The target was ribosome maturation factor RimM.

Target sequence: MAPEDDLVLVGRVTGAHGIRGGVKVHSYAESTALYRIGEGIMLTLPDGTVATLAVQWVKPHGRALLMGLESVTDRNQAEDLVGASLFVERSRLPALEADTYYWTDLVGLDVYDPAGSRLGSLDGVIPTPGNDVYVVKGDVDGRPRELLIPAVGDVVLSIDIAGKTMVVELPEGLQDC

Starting minibinder sequence: GPTKKDFFKKAEQVAKDAGSKLFEKKIRKAKADKGNMVLALMWMAQLAVETDKREEVLYNFGNLMNMYFEIKRQQ

Modelled complex:
């Protein structure tokens, strides 16, 4: 009956925390507001199992989140969730300020400098306490390279989601050392 | 609020804690270049690519970006 919901990958369980069923989550969203107490989060486990579990608590822990989930009450249960992907419906995503984007909208963008030279493709987003870091993977003379781009306006000049492009200006002096 | 001085002190300390005298020097050069915080951020990004302490460097990189935005907002 319902049309396919627009599900957004928002994080991944990276480990168990403590002995009471807490999980450590690498979140692609910058704030805990997405993980509201009492609301369900859809988990897709590595074996293909899908579960929706209510968030019972959430708190920041360095660059990760710690999270309690419904029915997950001991470490063994938390360990069973390691590797699970977390999804929410797009309609539940908070409004974003300009120059902020969800991970799934960014992965796959072609990245260019202002002169039109291709630097690579956006492969991932690393959240930090402040702004995101874009992981751009390219190839220089047949060798893979990784370029980490801070999401600051002096570096990221434009993001065109519909056109699947990002323009990045690397500062002068980066090459002179 | 934070100042450019605070920013570069933090950036230099991150490179020092990562054990990279090379990147300490690069960050000092960016500081000498009229407090070029964008260049320092890019050197911090390159440090994160090359270091075996990537998680620590990326965490502090995020804090440096926060400082950068706050400093720009004060201008």
């Amino acid at each position: 009956m319902a049309p396919e919901d627009d599900l957004v990958l928002v994080g991944r369980v990276t480990g168990a925390h403590g002995i009471r069923g807490g999980v450590k989550v690498h979140s692609y969203a910058e704030s805990t507001a997405l993980y509201r107490i009492g609301e369900g989060i859809m988990l897709t486990l590595p074996d293909g199992t899908v579960a929706t579990l209510a968030v019972q608590w959430v708190k920041p822990h360095g660059r990760a989140l710690l999270m309690g989930l419904e029915s997950v009450t001991d470490r063994n249960q938390a360990e069973d969730l390691v590797g699970a992907s977390l999804f929410v419906e797009r309609s539940r995503l908070p409004a974003l300020e300009a120059d902020t984007y969800y991970w799934t909208d960014l992965v796959g963008l072609d990245v260019y400098d202002p002169a039109g030279s291709r630097l690579g493709s956006l492969d991932g987003v690393i959240p930090t306490p402040g702004n995101d870091v874009y992981v751009v993977k390219g190839d220089v003379d047949g060798r893979p390279r990784e370029l980490l781009i801070p999401a600051v306006g002096d570096v990221v000049l434009s993001i065109d989601i519909a056109g699947k492009t990002m323009v990045v200006e690397l500062p002068e002096g980066l090459q002179d050392c | 609020g934070p100042t450019k001085k605070d920013f570069f002190k933090k950036a230099e300390q991150v490179a020092k804690d990562a054990g990279s005298k090379l990147f300490e020097k690069k960050i000092r050069k960016a500081k000498a270049d009229k407090g070029n915080m964008v260049l320092a951020l890019m050197w911090m990004a390159q440090l994160a690519v090359e270091t075996d302490k990537r998680e620590e460097v990326l965490y502090n990189f995020g804090n440096l970006m926060n400082m950068y935005f706050e400093i720009k907002r004060q201008q």

All structures here were computed, and every verdict on binding came from assessing those models rather than from measurement.

Round 1 applied K26E+L58R to the binder, and the variant ranked far worse than the start. In the starting design, K26 in helix 2 rested against target C177, and L58 in helix 4 against target I126. The variant could not be placed reliably on the target, so its contacts were unknown. Putting a charged arginine beside a nonpolar isoleucine may have been costly, but the two edits could not be judged separately. The start remained the working design.

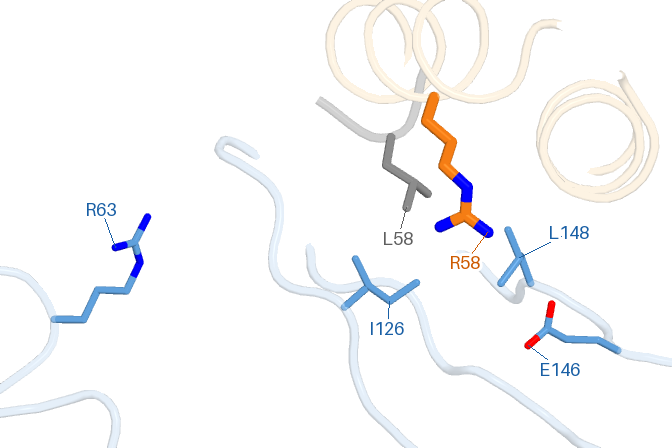
L58R is shown with target R63, I126, E146 and L148, with the old side chain in gray, the new one in orange and target residues in blue. Here and below, any dashes link polar atoms that lie close in one sampled model; the discussion ignores those that don't recur across predictions.

In round 2, N66Y was predicted to be damaging. Binder N66, in helix 4, had formed a hydrogen bond to the backbone of target P129, whereas the tyrosine variant had no dependable binding geometry. A short amide can reach a nearby backbone in little space, and the much larger ring probably could not reproduce that fit.

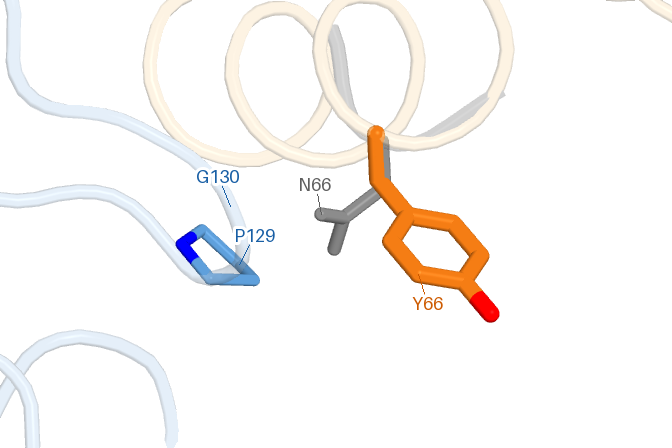
N66Y appears beside target P129 and G130, with the variant superimposed on the earlier design's pose.

The pair K26R+R54E, in round 3, was strongly disfavored by the calculation. Binder K26 had touched target C177, and R54 in helix 4 had formed a salt bridge with target E146. The new model was too uncertain to assign contacts. K26R conserved a charge, while R54E would set one acid against another, making it the likelier culprit, although neither edit was tested alone.

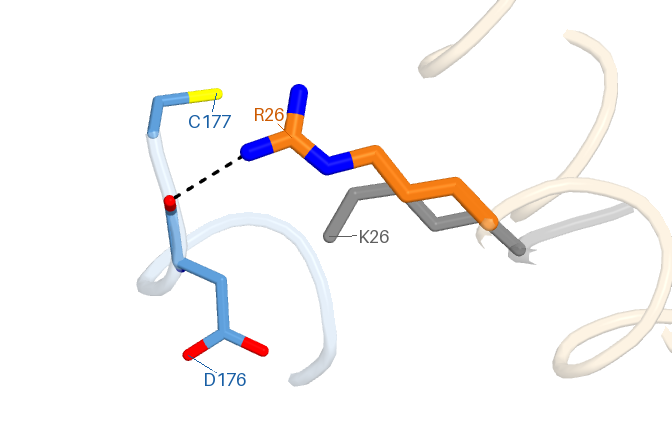
K26R is drawn with target D176 and C177.

Round 4 introduced W43L, and the variant was predicted to bind more tightly. The tryptophan, in binder helix 3, had lain against target L174 and C177; in this model the leucine met only L174. A compact aliphatic side chain may have fitted the target leucine more comfortably than the bulky indole, though the contacts alone did not explain the gain. W43L entered the working design.

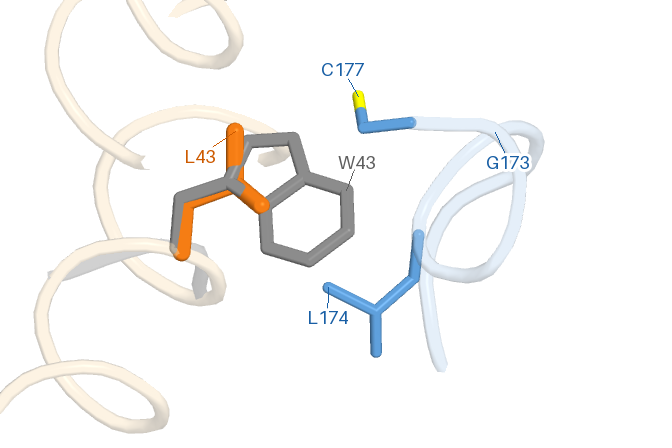
W43L is shown near target G173, L174 and C177.

With V38D, round 5 ranked far worse than the working design. Binder V38, in helix 3, had nestled against target D154 and P171, and no trustworthy arrangement emerged after the edit. Aspartate would bring a negative charge next to D154 and remove nonpolar surface from the proline, either of which could account for the result.

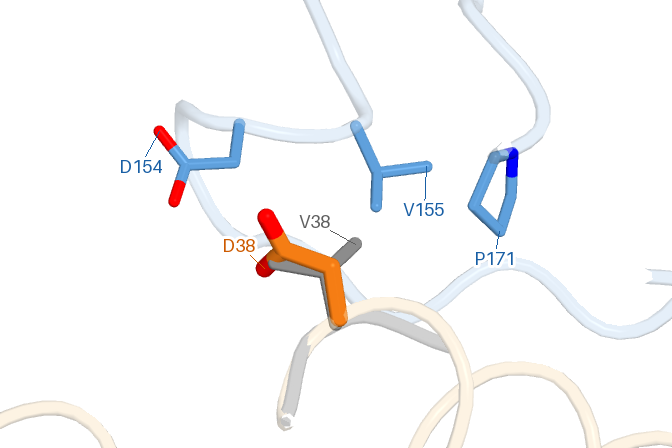
V38D appears with target D154, V155 and P171, with the variant overlaid on the earlier design's pose.

Round 6 combined K26V+L58V and was predicted to be severely damaging. Binder V26 preserved the contact with target C177. V58, however, only grazed target I126, P127 and T128, where leucine had packed against I126. Valine is hydrophobic but one carbon shorter, so the loss plausibly reflected insufficient reach at position 58, though a contribution from K26V could not be excluded.

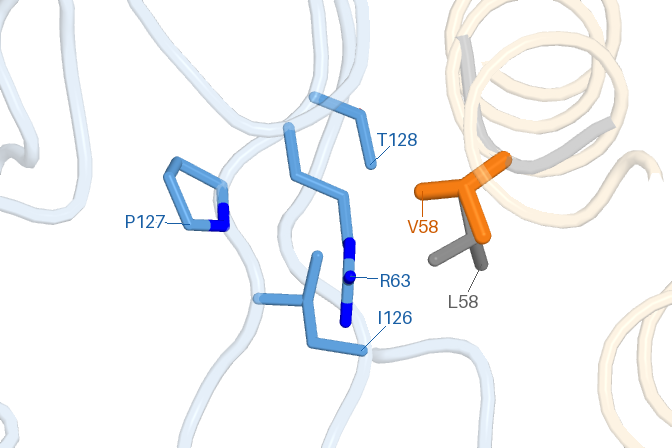
L58V is drawn with target R63, I126, P127 and T128, with the old binder superimposed on the new pose.

The L39F variant of round 7 was predicted to bind more weakly. From binder helix 3, L39 had covered target P171, G173 and L174. Phenylalanine retained P171 and L174 but lost G173, and the neighboring binder residue V38 came away from P171. The rigid ring apparently followed this surface less well than a branched leucine did.

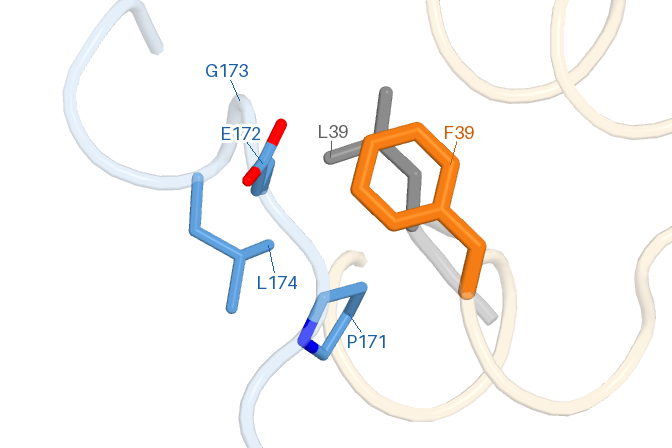
L39F is shown alongside target P171, E172, G173 and L174.

In round 8, M42Y was predicted to be tolerated, with little change in rank. Binder M42, in helix 3, had sat among target P150, V155, P171 and L174, a nonpolar patch suited to a flexible side chain. Tyrosine instead touched target C177, and the binder adopted a different pose. The similar rank therefore did not show that tyrosine fitted the same patch. The working design kept methionine.

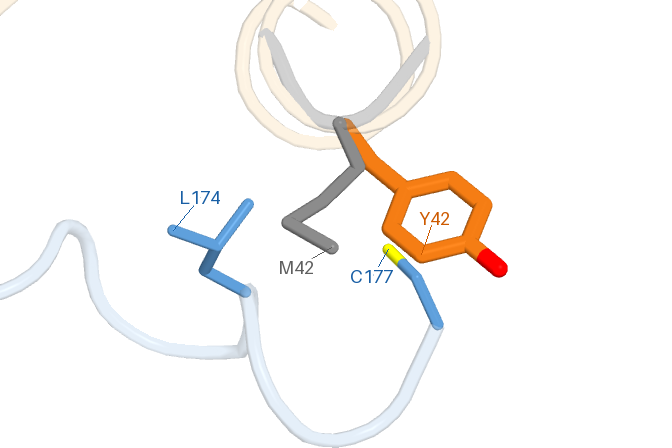
M42Y appears with target L174 and C177, with the old binder overlaid on the new pose.

The calculation disfavored L43K in round 9. Binder L43 had leaned on target L174, but lysine found no consistent partner. Farther away, binder M65 lost target T128 and binder Y68 lost target V152. Since both tryptophan and leucine had reached L174, the comparison suggested that this position needed a hydrophobic side chain, with leucine the best of those tried.

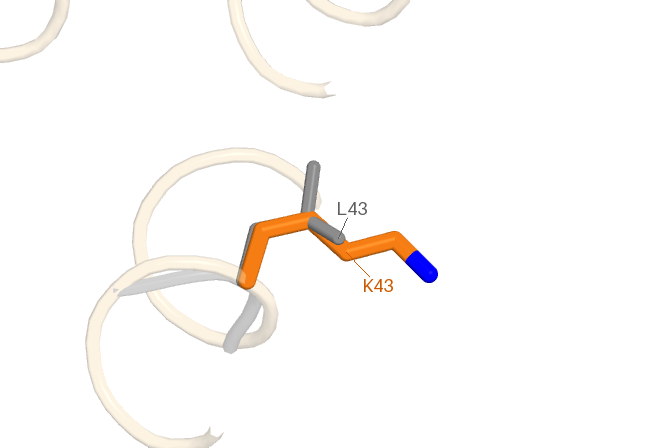
L43K is shown with the old binder superimposed on the new pose and no target residue near enough to draw.

Round 10 tested F69K, which was predicted to be advantageous. The phenylalanine, in binder helix 4, had rested on target N131 and V152. Lysine maintained packing with V152 and formed a hydrogen bond to N131. Binder N66 also gained a hydrogen bond to N131, while binder M65 lost its contact with target T128. Lysine's hydrocarbon stem and polar tip seemed well matched to a surface that pairs a valine with an amide. F69K joined W43L in the working design.

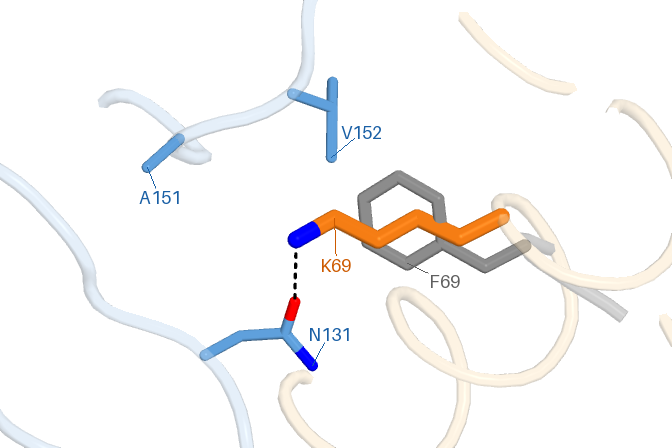
F69K is drawn beside target N131, A151 and V152.

L39T, the edit of round 11, ranked worse. Binder L39 had spanned target P171, G173 and L174, whereas threonine reached only P171. Binder Q46 also lost L174, although binder L43 picked up target C177. Threonine was probably too short and polar for this patch. Together with the phenylalanine result, this pointed to a preference for leucine's size and shape.

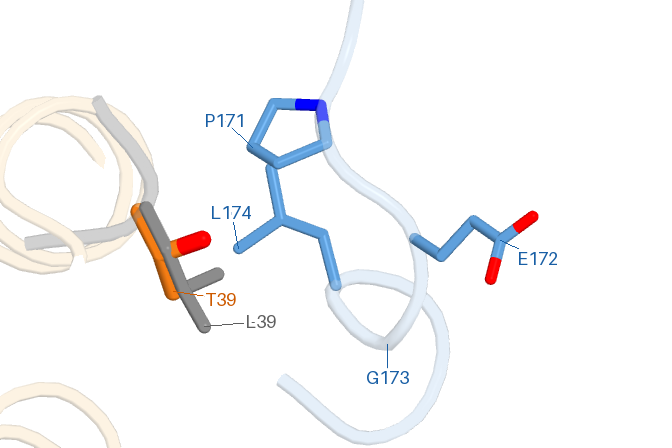
L39T is shown with target P171, E172, G173 and L174.

Round 12 brought A45S, and the ranking was essentially unchanged. Like the alanine in binder helix 3, serine packed against target L148, and it added a hydrogen bond to that residue's backbone. Binder L43 also gained contact with target C177. A hydroxyl gives up bonds to water when it is buried, which may have cancelled the benefit of the new bond. The edit was not carried forward.

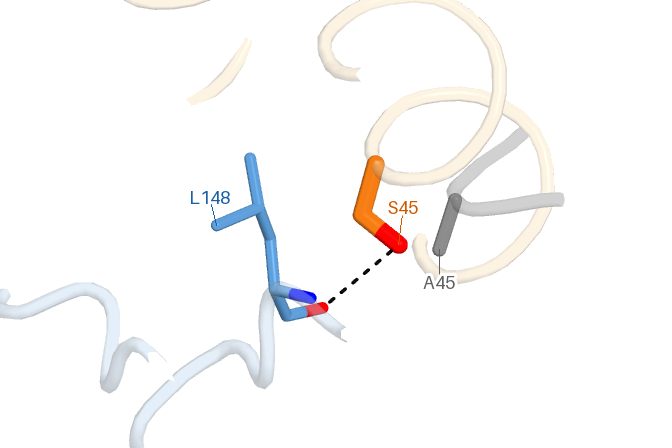
A45S appears next to target L148.

In round 13, the L58H variant was predicted to bind much more weakly. Histidine exchanged the leucine's contact with target I126 for packing on T128 and a hydrogen bond to the P127 backbone. Binder K69 gained packing against target N131, but binder R54 lost its salt bridge to E146, L43 its contact with L174, and N66 its hydrogen bond to N131. This single edit supported the inference that leucine against I126 helped seat the wider interface.

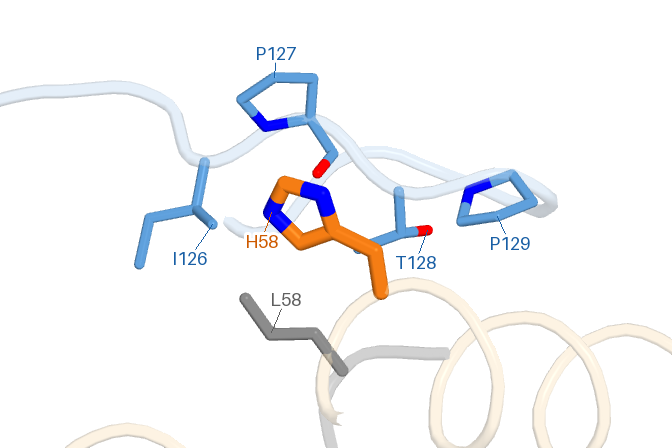
L58H is drawn with target I126, P127, T128 and P129, with the old binder overlaid on the new pose.

Round 14 paired F61L+N63L, and the calculation strongly favored the result. Both positions lay in binder helix 4. F61 had pressed against target V133 and P150, while L61 merely brushed V133. Conversely, N63 had scarcely reached target P129, while L63 packed against it. Binder A45 also gained contact with P150. The smaller residue at 61 may have let helix 3 settle closer, and leucine at 63 may have given the proline a better nonpolar partner, but neither edit could be credited alone. Both entered the working design.

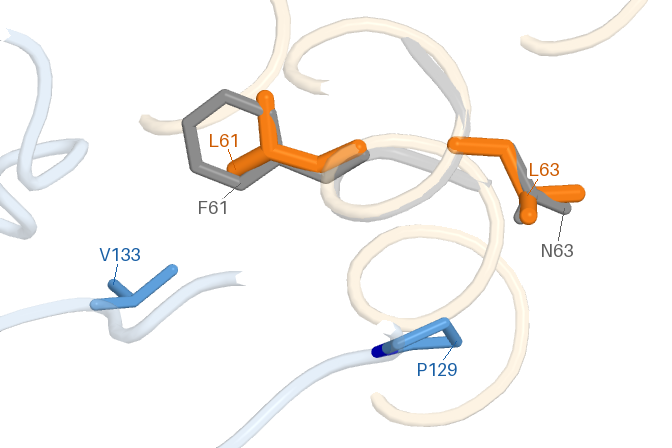
F61L+N63L is shown with target P129 and V133, with the old binder superimposed on the new pose.

K26N was predicted to be neutral in round 15. In the working design, binder K26 both touched target C177 and hydrogen-bonded to its backbone. Asparagine kept only the packing, and binder Q46 lost target L174. Lysine thus seemed dispensable here, which strengthened, without proving, the suspicion that the partner edits caused the losses in rounds 1, 3 and 6. The working design retained K26.

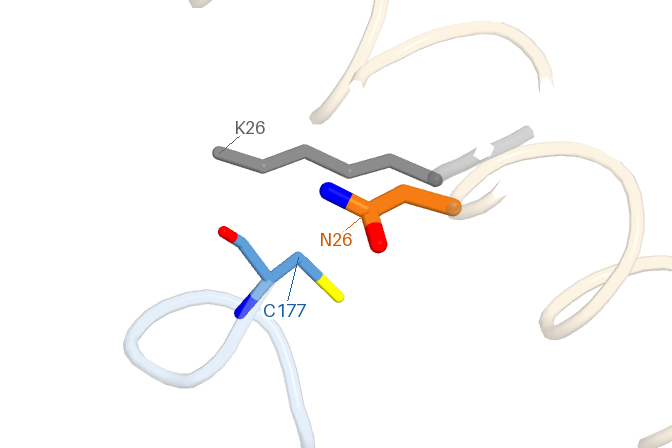
K26N appears beside target C177.

Round 16 applied G62Y+M65N, which ranked far worse. In binder helix 4, the backbone of G62 had hydrogen-bonded to target N131, and M65 had lain across target N131, P150 and V152. Y62 instead met target G130, and N65 kept only V152. Binder Q46, L58 and L63 lost target L174, I126 and P129, respectively. Added bulk at 62 may have held the helix away from the target loop while the shorter, polar residue at 65 gave up packing, but their effects were not separated.

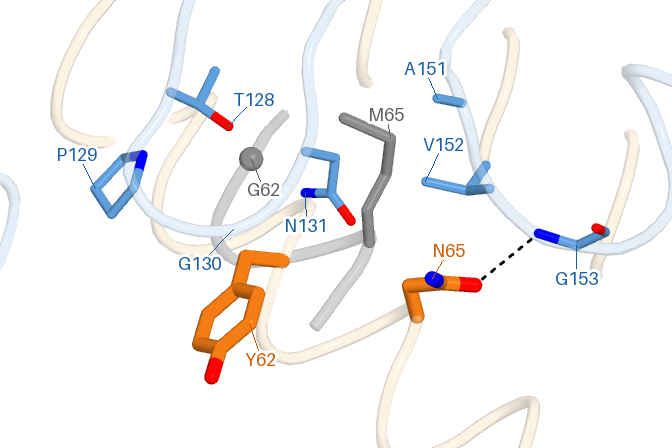
G62Y+M65N is drawn with target T128, P129, G130, N131, A151, V152 and G153.

The best design overall was the working design from round 14. It carried W43L+F61L+N63L+F69K, ranked far better than the start and had a confidently predicted interface.

Final sequence: GPTKKDFFKKAEQVAKDAGSKLFEKKIRKAKADKGNMVLALMLMAQLAVETDKREEVLYNLGLLMNMYKEIKRQQ

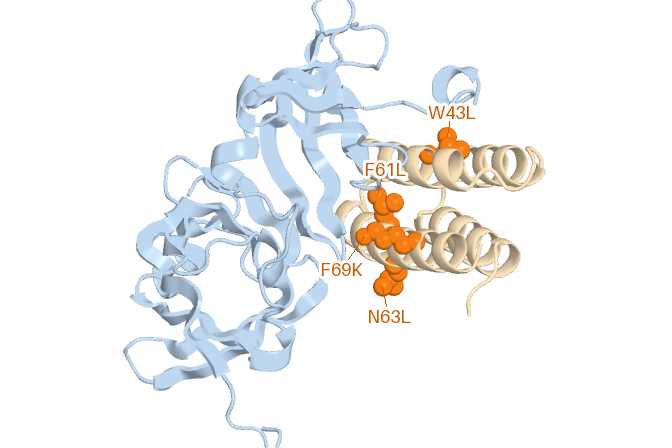
The whole final complex is shown with the target in pale blue, the binder in pale orange and the side chains that differ from the start as orange spheres.

Against RimM, the predictions favored a binder presenting mostly medium-sized nonpolar side chains from helices 3 and 4. On helix 3, V38, L39, M42 and L43 covered the target patch around P171 and L174, while A45 and V49 met target L148. On helix 4, L58 reached target I126, L63 met P129, and M65 lay over P150 and V152. Leucine was the best residue tried at binder positions 39, 43 and 58, and was favored at 61 and 63 as a pair.

Polar contacts completed the modelled interface: binder R54 paired with target E146, Y68 hydrogen-bonded to target D154, and N66, K69 and the G62 backbone converged on target N131. Asparagine at binder position 26 and serine at 45 were tolerated without benefit, as was tyrosine at 42 in a different pose. The predictions disfavored an acid at 38, phenylalanine or threonine at 39, lysine at 43, histidine at 58 and tyrosine at 66. On the less direct evidence of paired edits, they also argued against reversing the charge at 54, placing valine or arginine at 58, and combining a bulky residue at 62 with a short polar one at 65.